Target: an AlpA family transcriptional regulator from Rhizobiaceae, possibly a single domain of it.

Target sequence: MSPANDNYALISLKDTCALTSMSKTMIHRLRLDGSFPTAIELGKRRIAFPRREVIAWIQTKIAARAAA

Starting minibinder: SLRKAARRALKHLSPNQAYDLVDATNERDEKAGDKLFNVATAVILDDEGDEPYDPDVPNYEITQDDIRQIAKAMPPALRGTKAARLIARLAQQ

Modelled complex:
Amino acid sequence: MSPANDNYALISLKDTCALTSMSKTMIHRLRLDGSFPTAIELGKRRIAFPRREVIAWIQTKIAARAAA
Amino acid sequence: SLRKAARRALKHLSPNQAYDLVDATNERDEKAGDKLFNVATAVILDDEGDEPYDPDVPNYEITQDDIRQIAKAMPPALRGTKAARLIARLAQQ
Repeated sequence: MSPANDNYALISLKDTCALTSMSKTMIHRLRLDGSFPTAIELGKRRIAFPRREVIAWIQTKIAARAAA
Repeated sequence: SLRKAARRALKHLSPNQAYDLVDATNERDEKAGDKLFNVATAVILDDEGDEPYDPDVPNYEITQDDIRQIAKAMPPALRGTKAARLIARLAQQ
């Protein structure tokens, strides 16, 4: 069985905001708190996030919304 | 430069305080908030570089009109803060 060749793409801060429905300040607060996937530094002021890790983070939020 | 002056206006803020200011500004004027985000992030990272932290802001340069729009967009509840007063002073040039 071959490993799946998926989601190695990096997504920008803008795309991460769109995917999570969060503002860039919300993402940066989570980053400062250690509660978000680790960013990849593409340059001095360029960051990106592995798309797979952002999706996984979203899945944890979906799972955590247990019924009241 | 106005970019450097705006950074000096925010330099005393904690990261949470700086992003609180950005969020409040963004609620009133998204484009003003985006410009302030780049300033605040530069302060938090202690970085004097010229490139934006938000690639959707194609010109990182901060004009006098940008400063005026940021000052106008800051909500009344925050206008007594040191950061807001310094920004307001810059806007009056």

All structures and binding outcomes here are computer predictions, not measurements.

## Design 1

The binder's changes are V22->Y/D23->N/E51->K. On helix 2, V22 rests against target T25, while D23 hydrogen-bonds to T25 and forms a salt bridge with target R29. Loop residue E51 grazes target R45.

Predicted binding is much weaker, and the starting design remains the parent. No reliable pose emerges. Crowding at T25, loss of the salt bridge and repulsion from R45 could all contribute.

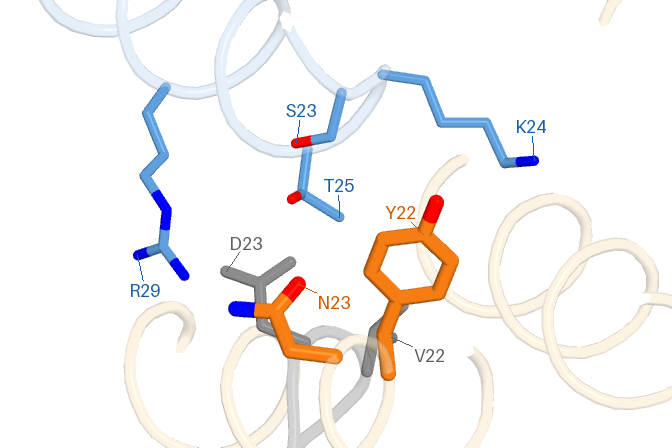
D23->N/V22->Y laid onto the parent's pose, with old side chains gray, new ones orange and target S23, K24, T25 and R29 blue. Here and below, any dashes link polar atoms that lie close in one sampled model; the discussion ignores those that don't recur across predictions.

## Design 2

P15->L/D47->E/Y53->W alters helix 2, where P15 contacts target L32, and the loop, where D47 pairs with target R45 and Y53 lies against it and hydrogen-bonds to it.

The result is weaker predicted binding, with an uncertain pose. All three replacements are larger and may fit these contacts poorly.

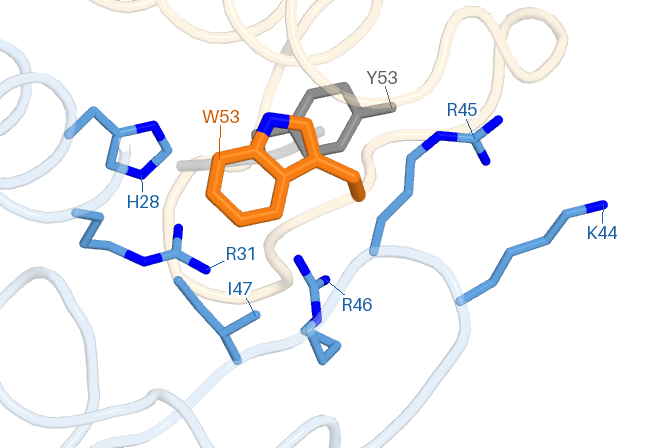
Y53->W overlaid on the parent's pose, near target H28, R31, R45 and I47.

## Design 3

N16->Q/D56->W replaces a helix 2 residue that hydrogen-bonds to target R29 and a loop residue that forms a salt bridge with target K14.

Binding is predicted to be weaker. The new contacts are unresolved, but tryptophan cannot supply the charge that complements K14, a plausible cost.

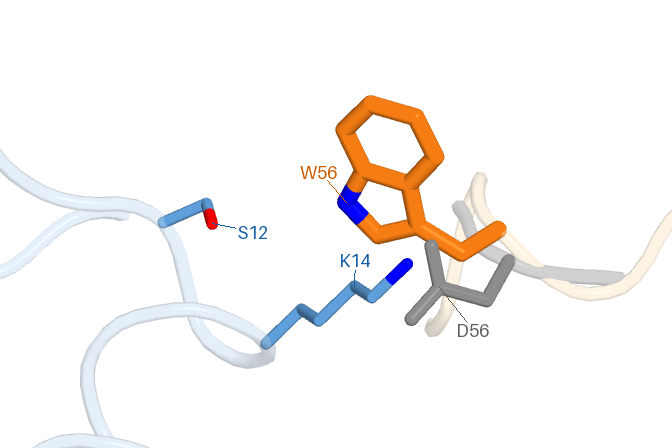
D56->W beside target S12 and K14.

## Design 4

The changes are F37->L/D50->L. F37, on helix 3, nestles among target L13, K24, T25 and H28; loop residue D50 only brushes target R45.

Predicted binding weakens, and the binder has no dependable placement. Leucine may fill the site less fully than a broad aromatic ring, though the effect of D50->L cannot be separated.

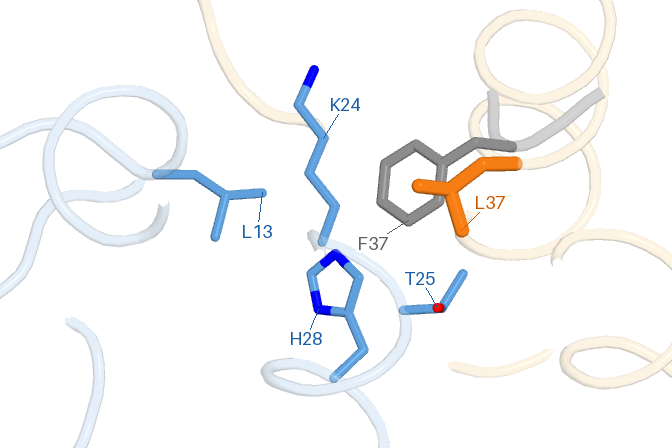
F37->L among target L13, K24, T25 and H28.

## Design 5

D47->H/E48->I/E51->R replaces three acidic loop residues. D47 forms a salt bridge with target R45, which E48 and E51 scarcely reach.

Predicted binding is far weaker. There is no trustworthy pose, but removing three acids while adding an arginine probably makes the loop a poor electrostatic match for R45.

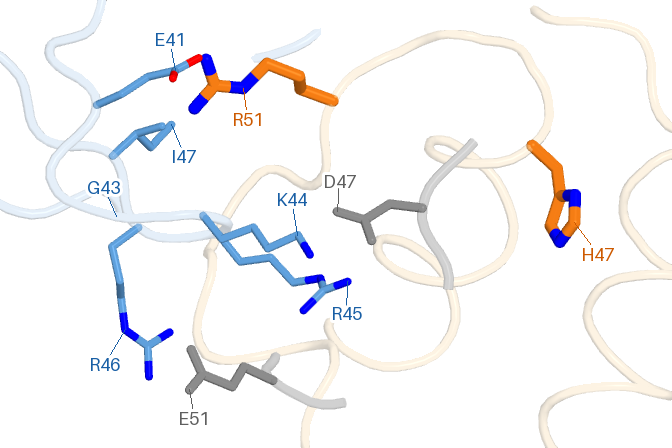
D47->H/E51->R laid onto the parent's pose, near target E41, K44, R45 and I47.

## Design 6

This design carries Y19->W/D20->N/D34->E. On helix 2, Y19 lies across target T25, H28 and R29, hydrogen-bonding to H28 and, through a backbone contact, to R29. Its neighbor D20 pairs with target R29, and helix 3's D34 with target K24.

Expected binding is weaker, and the pose is unclear. The larger ring, the neutralized charge or the longer acid might each disturb the fit.

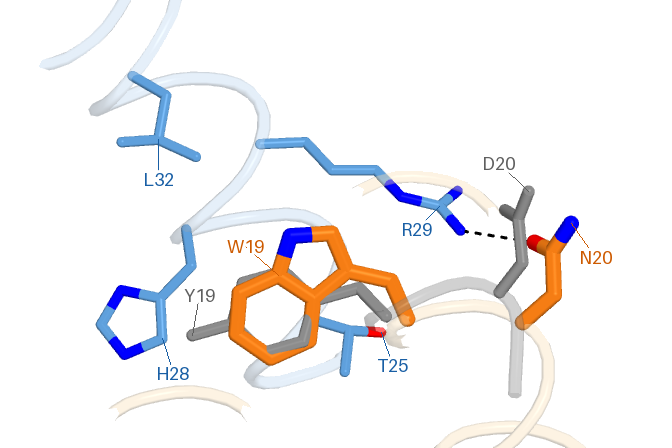
Y19->W/D20->N with target T25, H28, R29 and L32.

## Design 7

Y19->Q/D34->L swaps out the ring spanning target T25, H28 and R29 and the acid paired with target K24.

Predicted binding becomes much weaker, with no credible complex. Glutamine lacks the flat packing surface and leucine the charge, so both helices may lose an anchor.

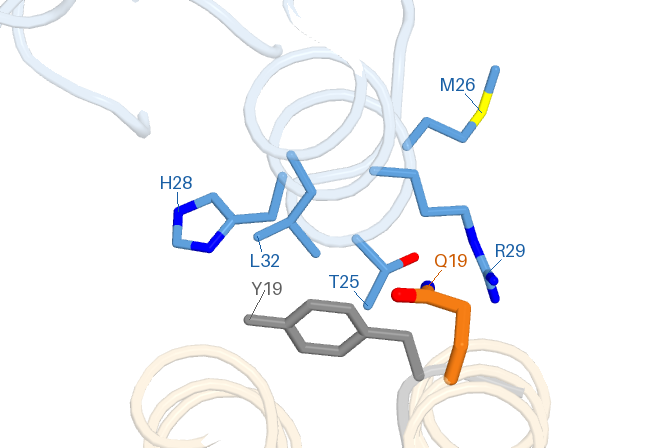
Y19->Q overlaid on the parent's pose, near target T25, H28, R29 and L32.

## Design 8

A6->L/L45->E/Q64->K changes helices 1, 3 and 4, respectively. None of the old residues touches the target consistently.

Predicted binding is stronger, and this design becomes the parent. E45 forms a salt bridge with target R31, while L6 and K64 make no lasting contact. Elsewhere, binder N16 gains a backbone hydrogen bond with target R29, and Y19 reaches target L32. The new charge pair is the likeliest explanation, although it is not tested alone.

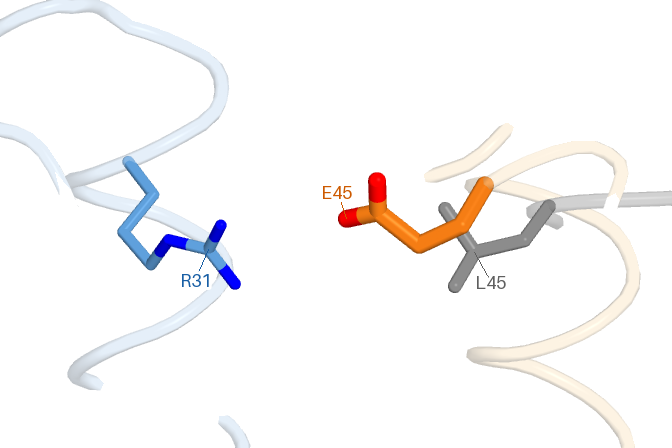
L45->E beside target R31.

## Design 9

D47->W/D50->W/P58->E lies entirely in the loop. D47 rests against target R45 in a salt bridge, D50 skims that arginine, and P58 has no regular target contact.

Binding is predicted to be stronger, so all three changes pass into the new parent. Both tryptophans lie against R45, and E58 finds no steady partner. Binder Y19 picks up a hydrogen bond to target H28, while G49 and E51 lose backbone hydrogen bonds to R45. Indole rings suit arginine's flat, charged end, which may outweigh the lost polar contacts.

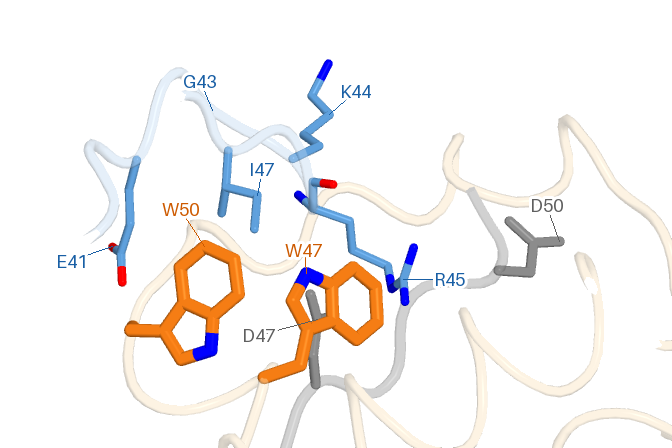
D47->W/D50->W with target E41, K44, R45 and I47.

## Design 10

The changes are N26->Q/T41->H/W50->T. N26 on helix 2 makes no consistent contact, T41 on helix 3 touches target H28, and W50 lies against target R45.

Predicted binding is far weaker than the parent's, and the pose is unresolved. Histidine may crowd H28, while threonine offers R45 much less surface than tryptophan.

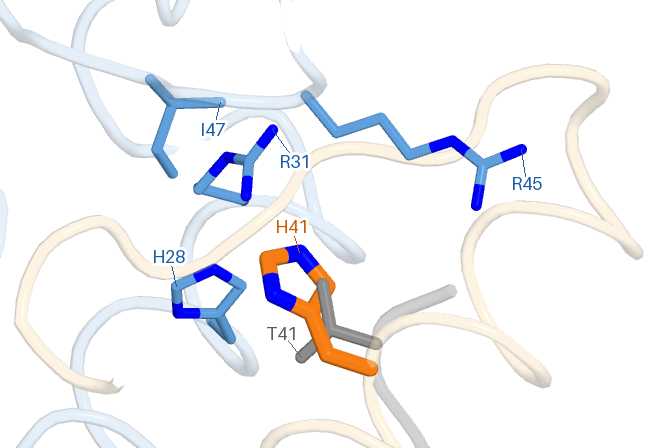
T41->H near target H28, R31, R45 and I47.

## Design 11

In R7->K/Y19->F/W50->D, helix 1's R7 has no steady target partner. Y19 contacts target T25, H28 and L32 and hydrogen-bonds to H28; W50 leans on target R45.

Modelled binding is weaker. F19 keeps the ring contacts and adds packing and a backbone hydrogen bond with target R29. It loses the bond to H28, but binder Y53 gains one. Neither K7 nor D50 engages the target. The lost tryptophan packing may be the cost, though the missing hydroxyl could also matter.

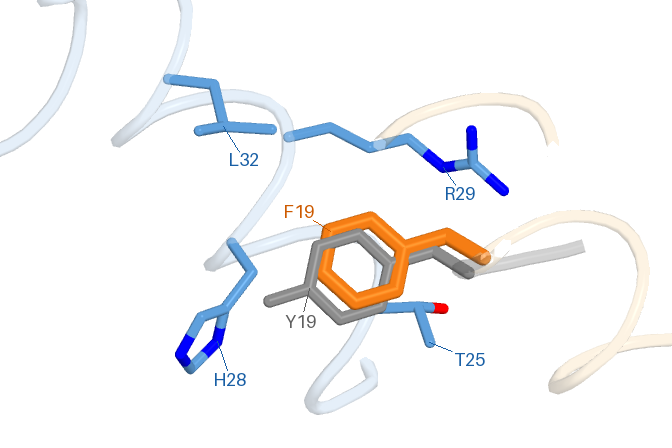
Y19->F against target T25, H28, R29 and L32.

## Design 12

D34->M/W50->Y/E51->Y replaces, in order, the acid paired with target K24, a ring against target R45, and a residue grazing target K44 and R45.

Predicted binding comes out weaker. Y51 hydrogen-bonds to target H28 and contacts target I47, but M34 hardly reaches K24 and Y50 only skims R45. The gains apparently do not repay the lost salt bridge and packing.

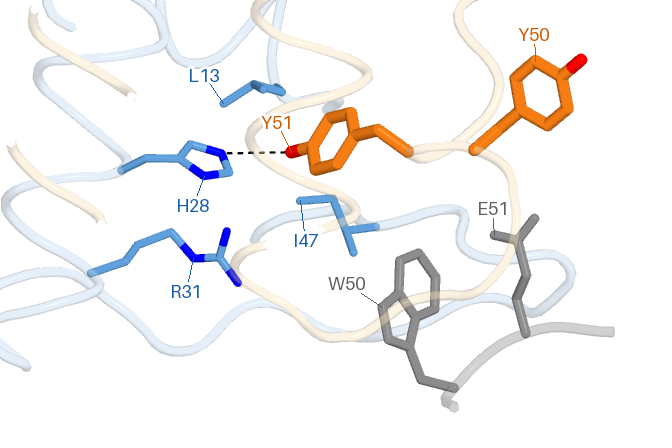
W50->Y/E51->Y near target L13, H28, R31 and I47, with the parent laid onto the new pose.

## Design 13

D34->E/F37->L alters helix 3, where D34 pairs with target K24 and F37 sits among target L13, K24, T25 and H28.

Much weaker binding is predicted. E34 preserves the salt bridge, but L37 reaches only K24, and binder Y19 loses its hydrogen bond to H28. This suggests that leucine underfills the site, consistent with design 4, although neither design isolates it.

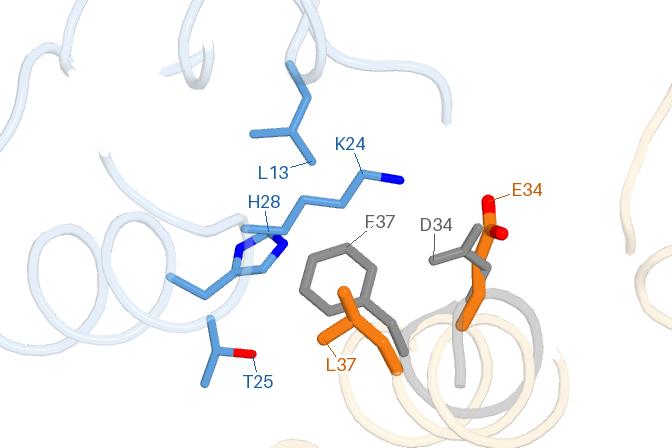
D34->E/F37->L with target L13, K24, T25 and H28.

## Design 14

This design carries R3->I/D20->A/F37->Q. R3 on helix 1 has no stable contact, D20 pairs with target R29, and F37 occupies the site between target L13 and H28.

Predicted binding is far weaker, with no reliable pose. Removing a salt bridge and putting a polar amide in place of the ring are both plausible causes.

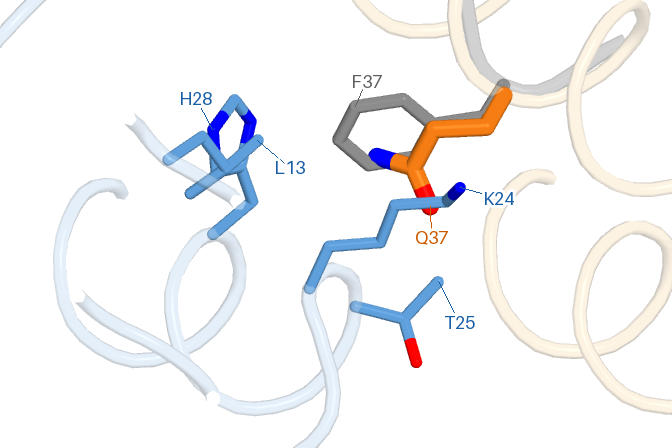
F37->Q laid onto the parent's pose, among target L13, K24, T25 and H28.

## Design 15

D46->G/E51->G changes two loop acids. D46 has no consistent target contact, and E51 only brushes target K44 and R45.

Predicted binding is much stronger, making this the parent. G46 remains without a steady partner, but G51 forms a backbone hydrogen bond with R45. Binder P52 now rests on target I47, and Y53 bonds to R45 backbone to backbone. Glycine's small size and conformational freedom may let the loop settle closer; either change, or both, could be responsible.

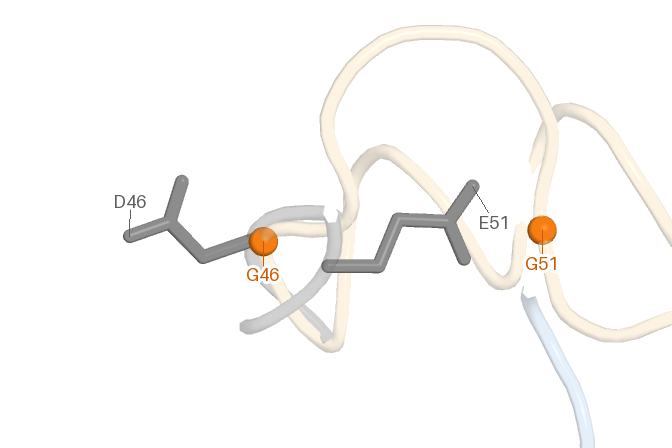
D46->G/E51->G with the parent laid onto the new pose and no target residue near enough to draw.

## Design 16

Y19->Q/F37->T/P52->I replaces three packing residues. Y19 spans target T25, H28, R29 and L32, F37 meets target L13, K24, T25 and H28, and P52 touches target I47.

Predicted binding is much weaker, and the parent stays. The pose is uncertain. Losing both aromatic rings probably strips out central packing, and replacing proline may also reshape the loop.

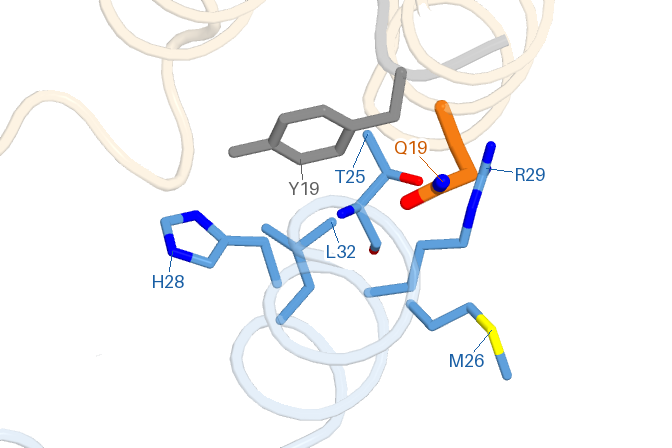
Y19->Q overlaid on the parent's pose, near target T25, H28, R29 and L32.

## What the predictions favor

Design 15 is the best overall, with a confidently modelled interface and much stronger predicted binding than the start. It carries A6->L/L45->E/D46->G/D47->W/D50->W/E51->G/P58->E/Q64->K.

Final sequence: SLRKALRRALKHLSPNQAYDLVDATNERDEKAGDKLFNVATAVIEGWEGWGPYDPDVENYEITKDDIRQIAKAMPPALRGTKAARLIARLAQQ

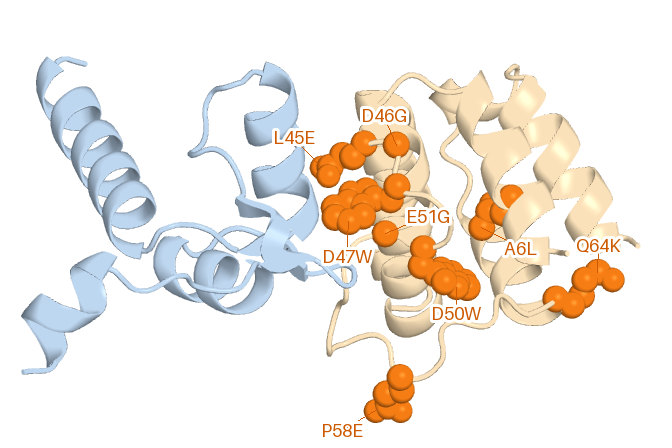
The final complex, with the target pale blue, the binder pale orange and side chains that differ from the start as orange spheres.

Every design combines changes, so preferences at single positions are inferences. The predictions favor an aromatic center: binder Y19 and F37 cover the target surface around T25 and H28, flanked by compact P15, V22 and T41. Around it, they favor acids facing the target's basic residues: D20 and D23 for R29, D34 and D54 for K24, E45 for R31, and D56 for K14. Binder N16 adds hydrogen bonds to R29.

Near target R45 and I47, the predictions favor packing and backbone bonds over a run of acids. Binder W47 and W50 supply broad rings, glycines at 46 and 51 may ease the loop's fit, and P52 and Y53 lie along the target's strand. They disfavor smaller or polar replacements for the rings at 19, 37 and 50, extra bulk at 22 or 41, positive charge at 51, and loss of the acids paired with target K14, K24 and R29.